The binder covers a patch of a PepSY domain-containing protein from Thermoproteaceae, where a helical stretch rich in leucine, valine and arginine lies beside strands and loops bearing a tyrosine and several charged side chains.

Target sequence: MYYYEEAPIAAMGRTPAEARVYKYVECSVVEKSATALTAMCKPNTLIKIYKQEGEGVEYVVEFTDTDTGLTEKYRVDLSTAVVIRRYLESRSR

Starting minibinder, 88 residues: DSLLDMMQEYLERLGNEGLMEIFRDFRRDLDAARSDEEEERVARRVIGRAARYKREEGSSLSPKEREFLNMLINQARMDLDEVRERMQ

Structure prediction before any mutation:
Amino acid sequence: MYYYEEAPIAAMGRTPAEARVYKYVECSVVEKSATALTAMCKPNTLIKIYKQEGEGVEYVVEFTDTDTGLTEKYRVDLSTAVVIRRYLESRSR
Amino acid sequence: DSLLDMMQEYLERLGNEGLMEIFRDFRRDLDAARSDEEEERVARRVIGRAARYKREEGSSLSPKEREFLNMLINQARMDLDEVRERMQ
């Protein structure tokens, strides 16, 4: 019996946003809801994930350097947003 | 769990009753699980149900419905791997 014979094999860390998030190992989730999550990560990085309505990819991941205020944004699909949220929540405990 | 809440919010926008039934059963089963063995069975079950649904519905699924199913299977596989690691 094949549980996922039609499902794709999980591809880990294949998007730029995922690769960047995985560099942070010490994080604290400071806000979360069905539509958004905010994490403070060392060093000096605020990571936000939120839904941005529009065509195509529906989520945004933001990296803000808390020393400079510089923000870089990545547009991601549901699957990537879920993986990143799961990762950040695991770092919070 | 806010991650499951996120998935449910997305799914509610799709309006697909079959997917909603699969996902709600998954959430209920997770909440009821009392051991690693039960968690393992819950994960295996949702993977099987989701994969079967994808196969049976085939091209009638919208791109977003297919994306949700792929994501759900992927997350349930991660759950399965994590629980099996704990069982060793």

The structures and binding outcomes here are computational estimates, and none has been measured.

The binder meets this surface with its first and fourth helices. Each candidate adds several mutations to the current lead, initially the starting design, and replaces it only if predicted to bind better. All mutations are in the binder.

What do I47L, G48N, Q75R and E82L do to the starting design?

Prediction: Binding is far weaker. The binder's Q75 hydrogen-bonds to target R86 and its E82 forms a salt bridge there. Both links vanish, and the new arginine brings a like charge close to R86, a plausible source of repulsion. The pose shifts, and helix 1 loses its packing on target K32 and A34. Positions 47 and 48, in helix 3, make no lasting target contact.

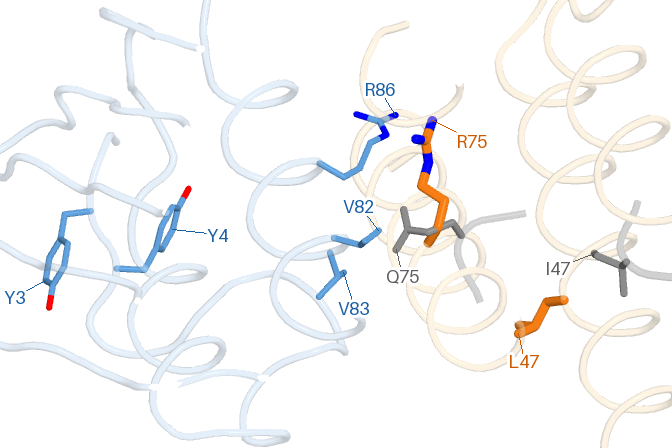
Q75R and I47L with target V82, V83 and R86, showing old side chains in gray, new ones in orange and target residues in blue. These views use one predicted model apiece and draw its polar contacts as dashes; the discussion ignores those that don't recur across predictions.

How does the lead respond to D5E, E9A and K64Q?

Prediction: The set is strongly deleterious, and no reliable complex emerges. In the lead, D5 rests on target A34, E9 grazes target A34 and T35, and K64 has no consistent partner. These modest contacts do not explain so large a loss.

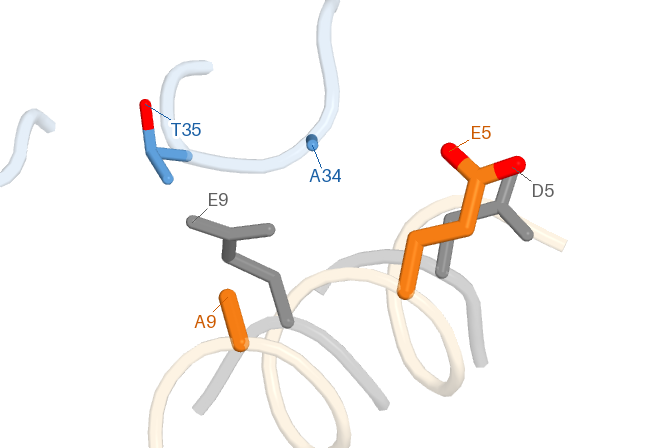
E9A and D5E near target A34 and T35.

What follows from M6F, Y10F and Q75N?

Prediction: These are expected to help, and the candidate becomes the current lead. In helix 1, F6 keeps methionine's contacts with target A34, Y59, A81, V82 and R85 and adds T35. F10 still lies against target Y59 and L78, where shedding a hydroxyl may suit the largely nonpolar surroundings. In helix 4, N75 retains a hydrogen bond to target R86 but no longer reaches V82. No single mutation can be credited.

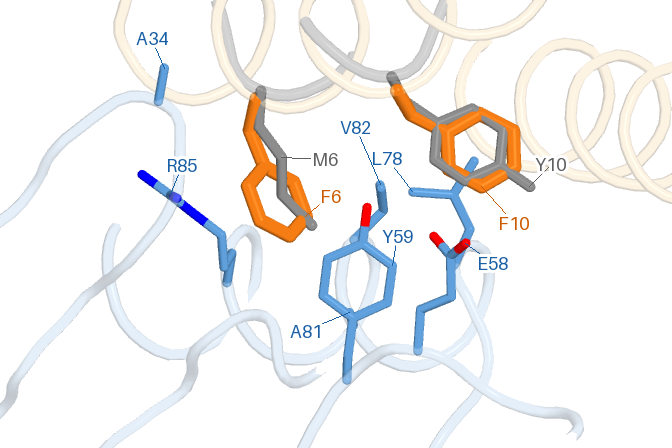
M6F and Y10F among target A34, Y59, L78, V82 and R85.

What happens with D5N, F10Q and M71I?

Prediction: Binding weakens sharply, with no dependable pose. Glutamine replaces the ring covering target Y59 and L78 with a polar group, while branched isoleucine may fit poorly where flexible methionine lies across target L78, S79 and V82. D5N removes a charge beside target A34.

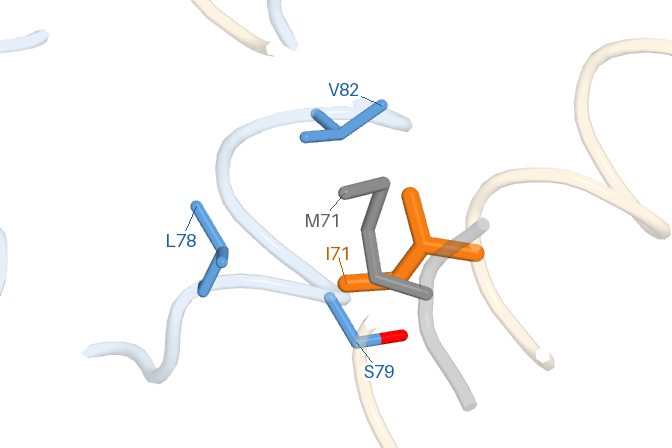
M71I beside target L78, S79 and V82.

How do D5I, M71L and M78V fare?

Prediction: They are expected to hurt badly, leaving the binder's placement uncertain. In the lead, D5 touches target A34, M71 covers target L78, S79 and V82, and M78 leans on target R86. Leucine and valine remain nonpolar but lack methionine's reach, so shape may matter as much as hydrophobicity.

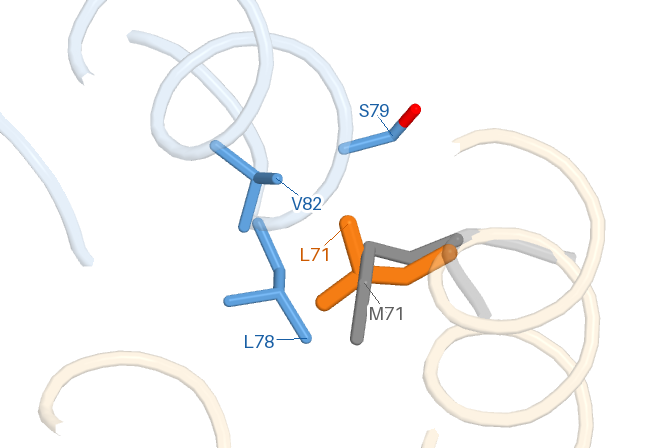
M71L, laid over the lead's pose, with target L78, S79 and V82.

What is the effect of L3Y, F6N and E82Q?

Prediction: The combination is highly deleterious and yields no trustworthy pose. Small, polar asparagine probably cannot fill the space F6 occupies between target A34, Y59 and V82. Tyrosine adds bulk where L3 meets target V82, R85 and R86, and neutral Q82 cannot form a salt bridge with target R86.

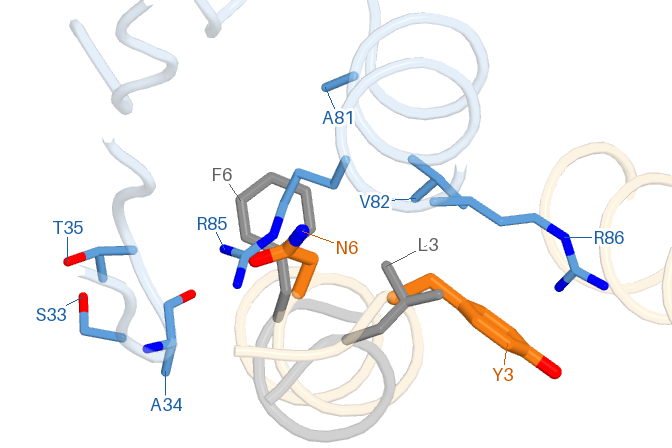
F6N and L3Y, laid over the lead's pose, near target A34, V82, R85 and R86.

Where do K64R, E67R, N75E and E82W take the design?

Prediction: Toward much weaker binding, without a well-defined complex. The lead's K64 pairs with target E58, and its N75 and E82 engage target R86, a charge pairing that tryptophan cannot supply. E67 sits near the like charge of target D77, but also hydrogen-bonds to the backbone of target L78. Arginine cannot accept such a bond, which may outweigh its more suitable charge.

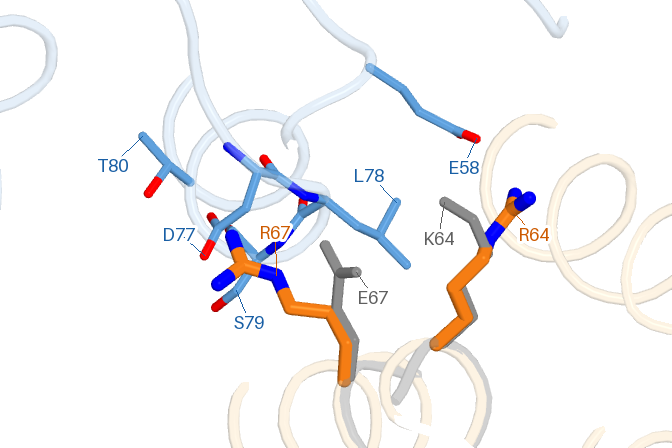
E67R and K64R, laid over the lead's pose, near target E58, D77 and L78.

What comes of L3M, K64R and M71A?

Prediction: Binding is weaker, though the binder still docks. M3 keeps leucine's contacts with target V82, R85 and R86. R64 merely brushes target E58, losing lysine's salt bridge, and A71 touches target L78 and S79 but falls short of V82. These losses may outweigh gains elsewhere, such as a hydrogen bond from binder N74 to target S79.

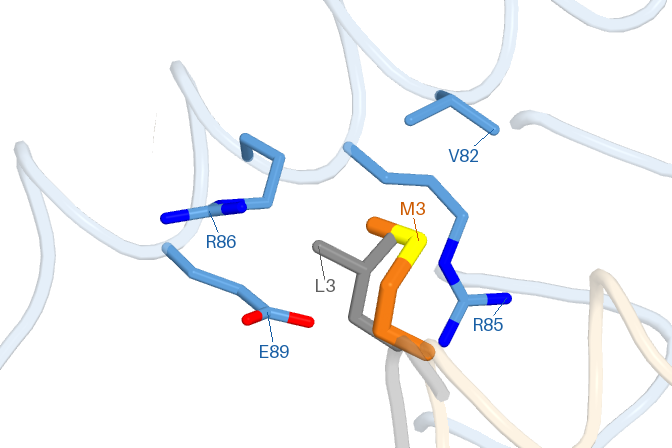
L3M beside target V82, R85, R86 and E89.

How do S2E, F6Y and N75Y affect the lead?

Prediction: They are strongly deleterious, and the pose becomes unreliable. The lead's S2 touches target K32 and hydrogen-bonds to R85, while its N75 hydrogen-bonds to target R86. Both replacements need more room. Tyrosine at position 6 may also push a hydroxyl into the largely nonpolar site by target Y59 and V82.

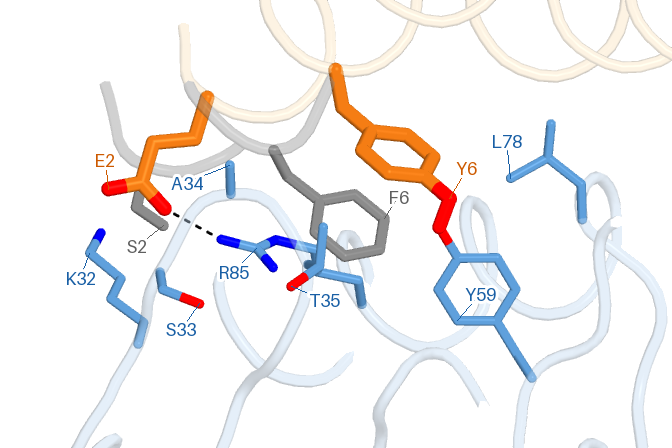
F6Y and S2E near target K32, A34, Y59 and R85.

What about L3P, E9D and E67F?

Prediction: Expect a large loss of binding, with no convincing placement. Proline may distort the start of helix 1, where L3 packs against target V82, R85 and R86. Aspartate shortens the side chain that, in this lead, forms a salt bridge with target K51. Phenylalanine cannot reproduce E67's hydrogen bond to the target backbone at L78.

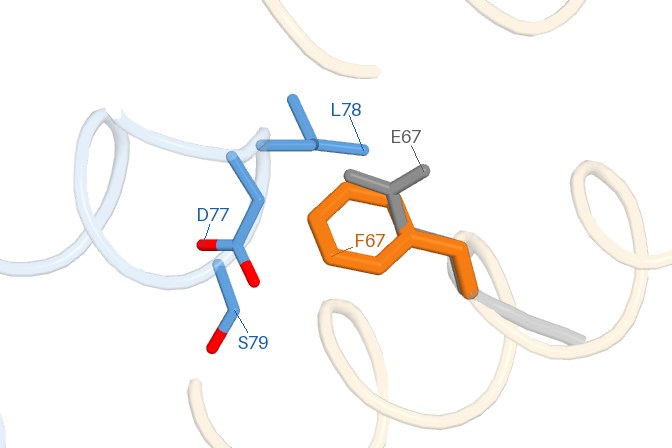
E67F, laid over the lead's pose, beside target D77, L78 and S79.

What results from L3A, E67Y, N75V and M78L?

Prediction: Together they hurt severely, and no credible pose is found. Alanine removes most of the side chain resting on target V82, R85 and R86, and tyrosine replaces the glutamate bonded to the backbone of target L78. Valine cannot make N75's hydrogen bond to target R86, and M78L reshapes the packing against that same arginine.

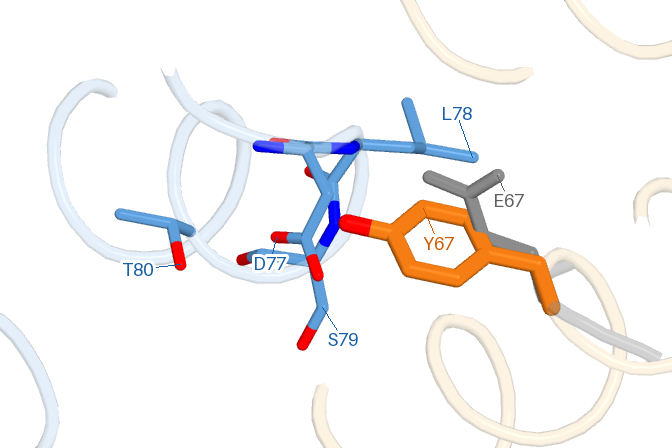
E67Y, laid over the lead's pose, near target D77, L78 and S79.

How does binding change with M71I, D79A and E82R?

Prediction: It becomes far weaker, and the docking is uncertain. The binder's D79 and E82 both form salt bridges with target R86. Neutralizing one and reversing the other probably makes helix 4 much less welcoming to that positive charge. M71I also alters the side chain covering target L78, S79 and V82.

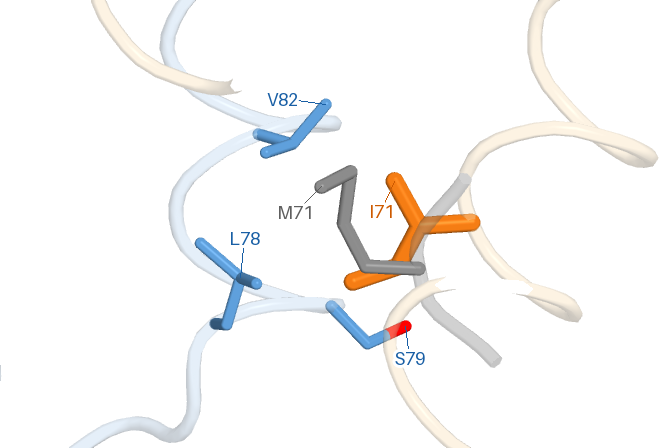
M71I against target L78, S79 and V82.

What do E9N, V42A, N74L and R77Q bring?

Prediction: The set is beneficial, and all four mutations pass into the current lead. N9 gives up glutamate's salt bridge with target K51 and only skims that area. L74, like the asparagine before it, lightly touches target S79 and V83, though leucine may suit the valine better. Positions 42 and 77 make no persistent target contact. The contacts offer no clear reason for the gain.

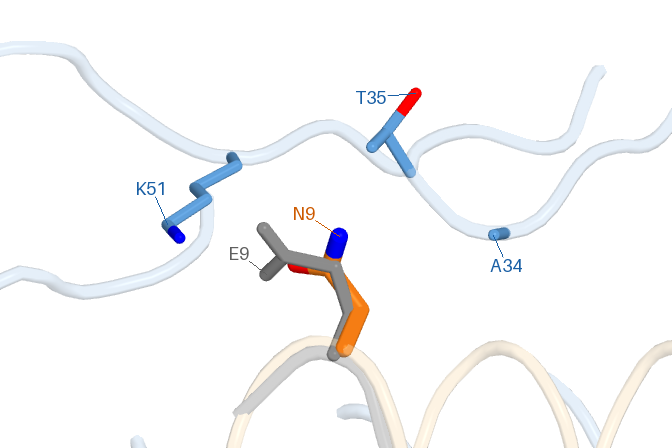
E9N near target A34, T35 and K51.

What is the outcome of L3N, N9D and E39R?

Prediction: Binding is much weaker despite new polar contacts. N3 hydrogen-bonds to target R85 and E89, D9 gains a salt bridge with target K51, and position 39 still has no steady partner. Leucine's packing on target R85 and R86 is lost, however. Exposed polar bonds compete with water and may be poor compensation.

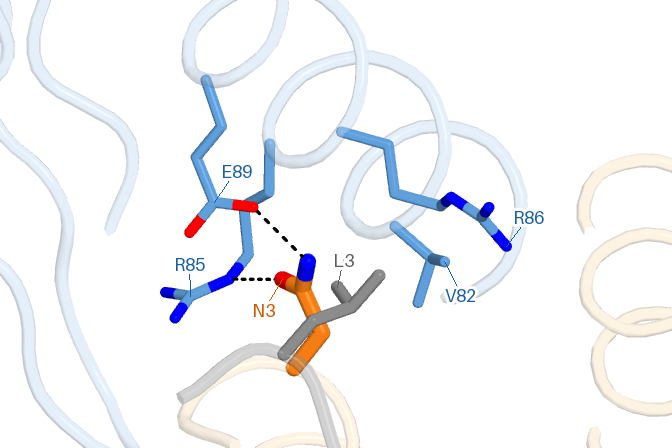
L3N beside target V82, R85, R86 and E89.

How does the design take D5E, R13F, F68M and E82D?

Prediction: These are markedly deleterious, leaving no reliable pose. In the lead, D5 touches target A34, R13 lies against target K51 despite their like charges, and F68 just grazes target L78. A ring at position 13 may be ill suited to its charged surroundings, and the shorter D82 may struggle to maintain the salt bridge with target R86.

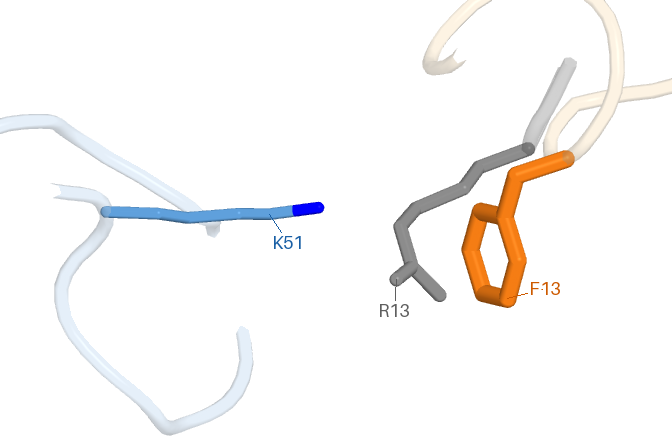
R13F, laid over the lead's pose, beside target K51.

What happens on introducing S2F, M71Y and E82D?

Prediction: They are expected to hurt greatly, and the complex is poorly defined. Phenylalanine removes serine's hydrogen bond to target R85 and adds bulk near target K32. A rigid tyrosine may crowd target L78, S79 and V82, which methionine can bend around. E82D again shortens a salt-bridge partner of target R86.

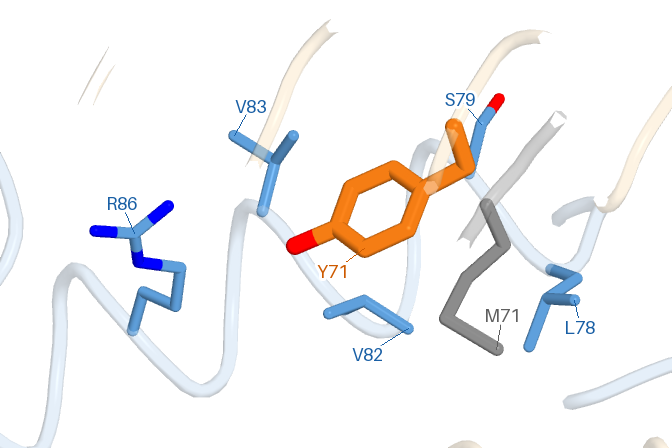
M71Y near target L78, S79 and V82.

How do S2A, F6M and R66Q compare with the lead?

Prediction: Binding is stronger, making this the current lead. A2 trades serine's contacts with target K32 and R85 for packing on S33, so the hydrogen bond to R85 appears dispensable. M6 keeps target A34, Y59, V82 and R85 but loses T35 and A81. Position 66 has no regular target contact. Since M6F and its reversal each accompany a gain, neither side chain is shown to be superior.

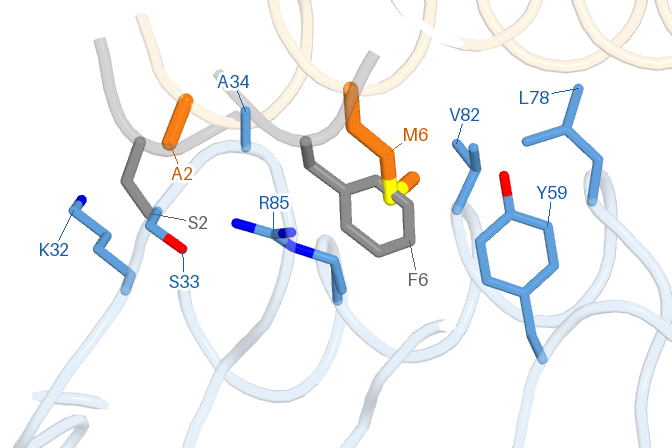
F6M and S2A near target S33, A34, Y59, V82 and R85.

What do A2F, F10V and R13Y do?

Prediction: They are heavily deleterious, and no dependable placement remains. Phenylalanine may be too large where A2 meets target S33, and valine too small to cover target Y59 and L78 as F10 does. Tyrosine also forfeits the salt bridge that R13 makes with target E53 in this lead.

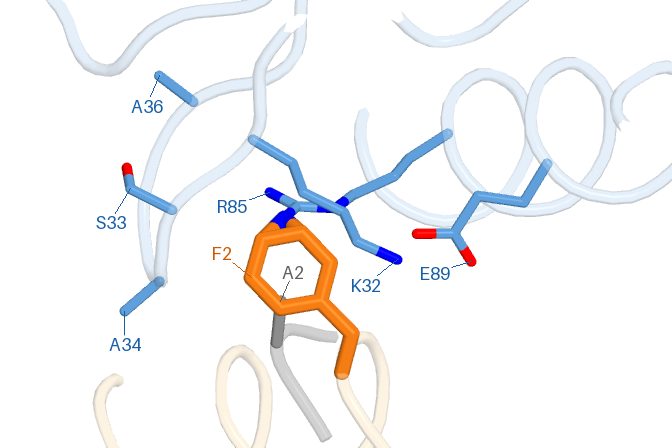
A2F near target K32, S33, A34 and R85.

The best design overall carries S2A, E9N, Y10F, V42A, R66Q, N74L, Q75N and R77Q, with position 6 back at methionine. It is predicted to bind far better than the starting design, and its interface is modelled with confidence.

Final sequence: DALLDMMQNFLERLGNEGLMEIFRDFRRDLDAARSDEEEERAARRVIGRAARYKREEGSSLSPKEQEFLNMLILNAQMDLDEVRERMQ

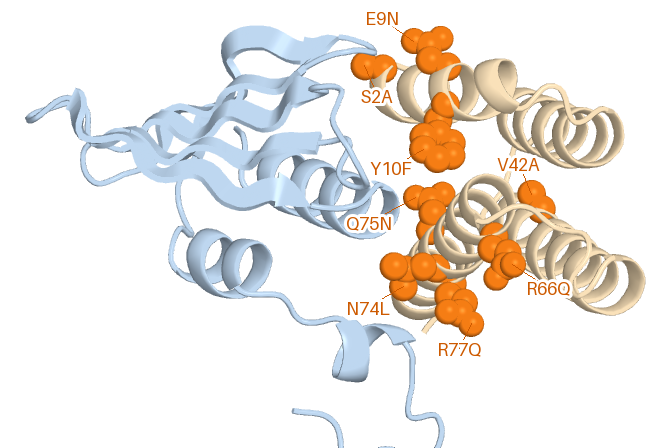
The final complex, with the target pale blue, the binder pale orange and side chains that differ from the start as orange spheres.

Because the mutations come in groups, the lessons for individual positions are inferences. The predictions favor nonpolar cover over target Y59, L78 and V82: methionine or phenylalanine at binder position 6, phenylalanine at 10 and flexible methionine at 71, flanked by L3 and M7. A small side chain suits position 2, and leucine at 74 packs on target V83 in the final design.

Around this core, the predictions favor surrounding target R86 with the binder's acidic D79 and E82, hydrogen-bonding N75 and nonpolar M78. They also favor keeping binder E67 on the backbone of target L78, K64 paired with target E58, and R13 with target E53. They argue against positive charge facing target R86, shortening or neutralizing binder E82, bulky rings at positions 2, 67 or 71, and trading the packing at 3, 6 or 10 for small or polar side chains.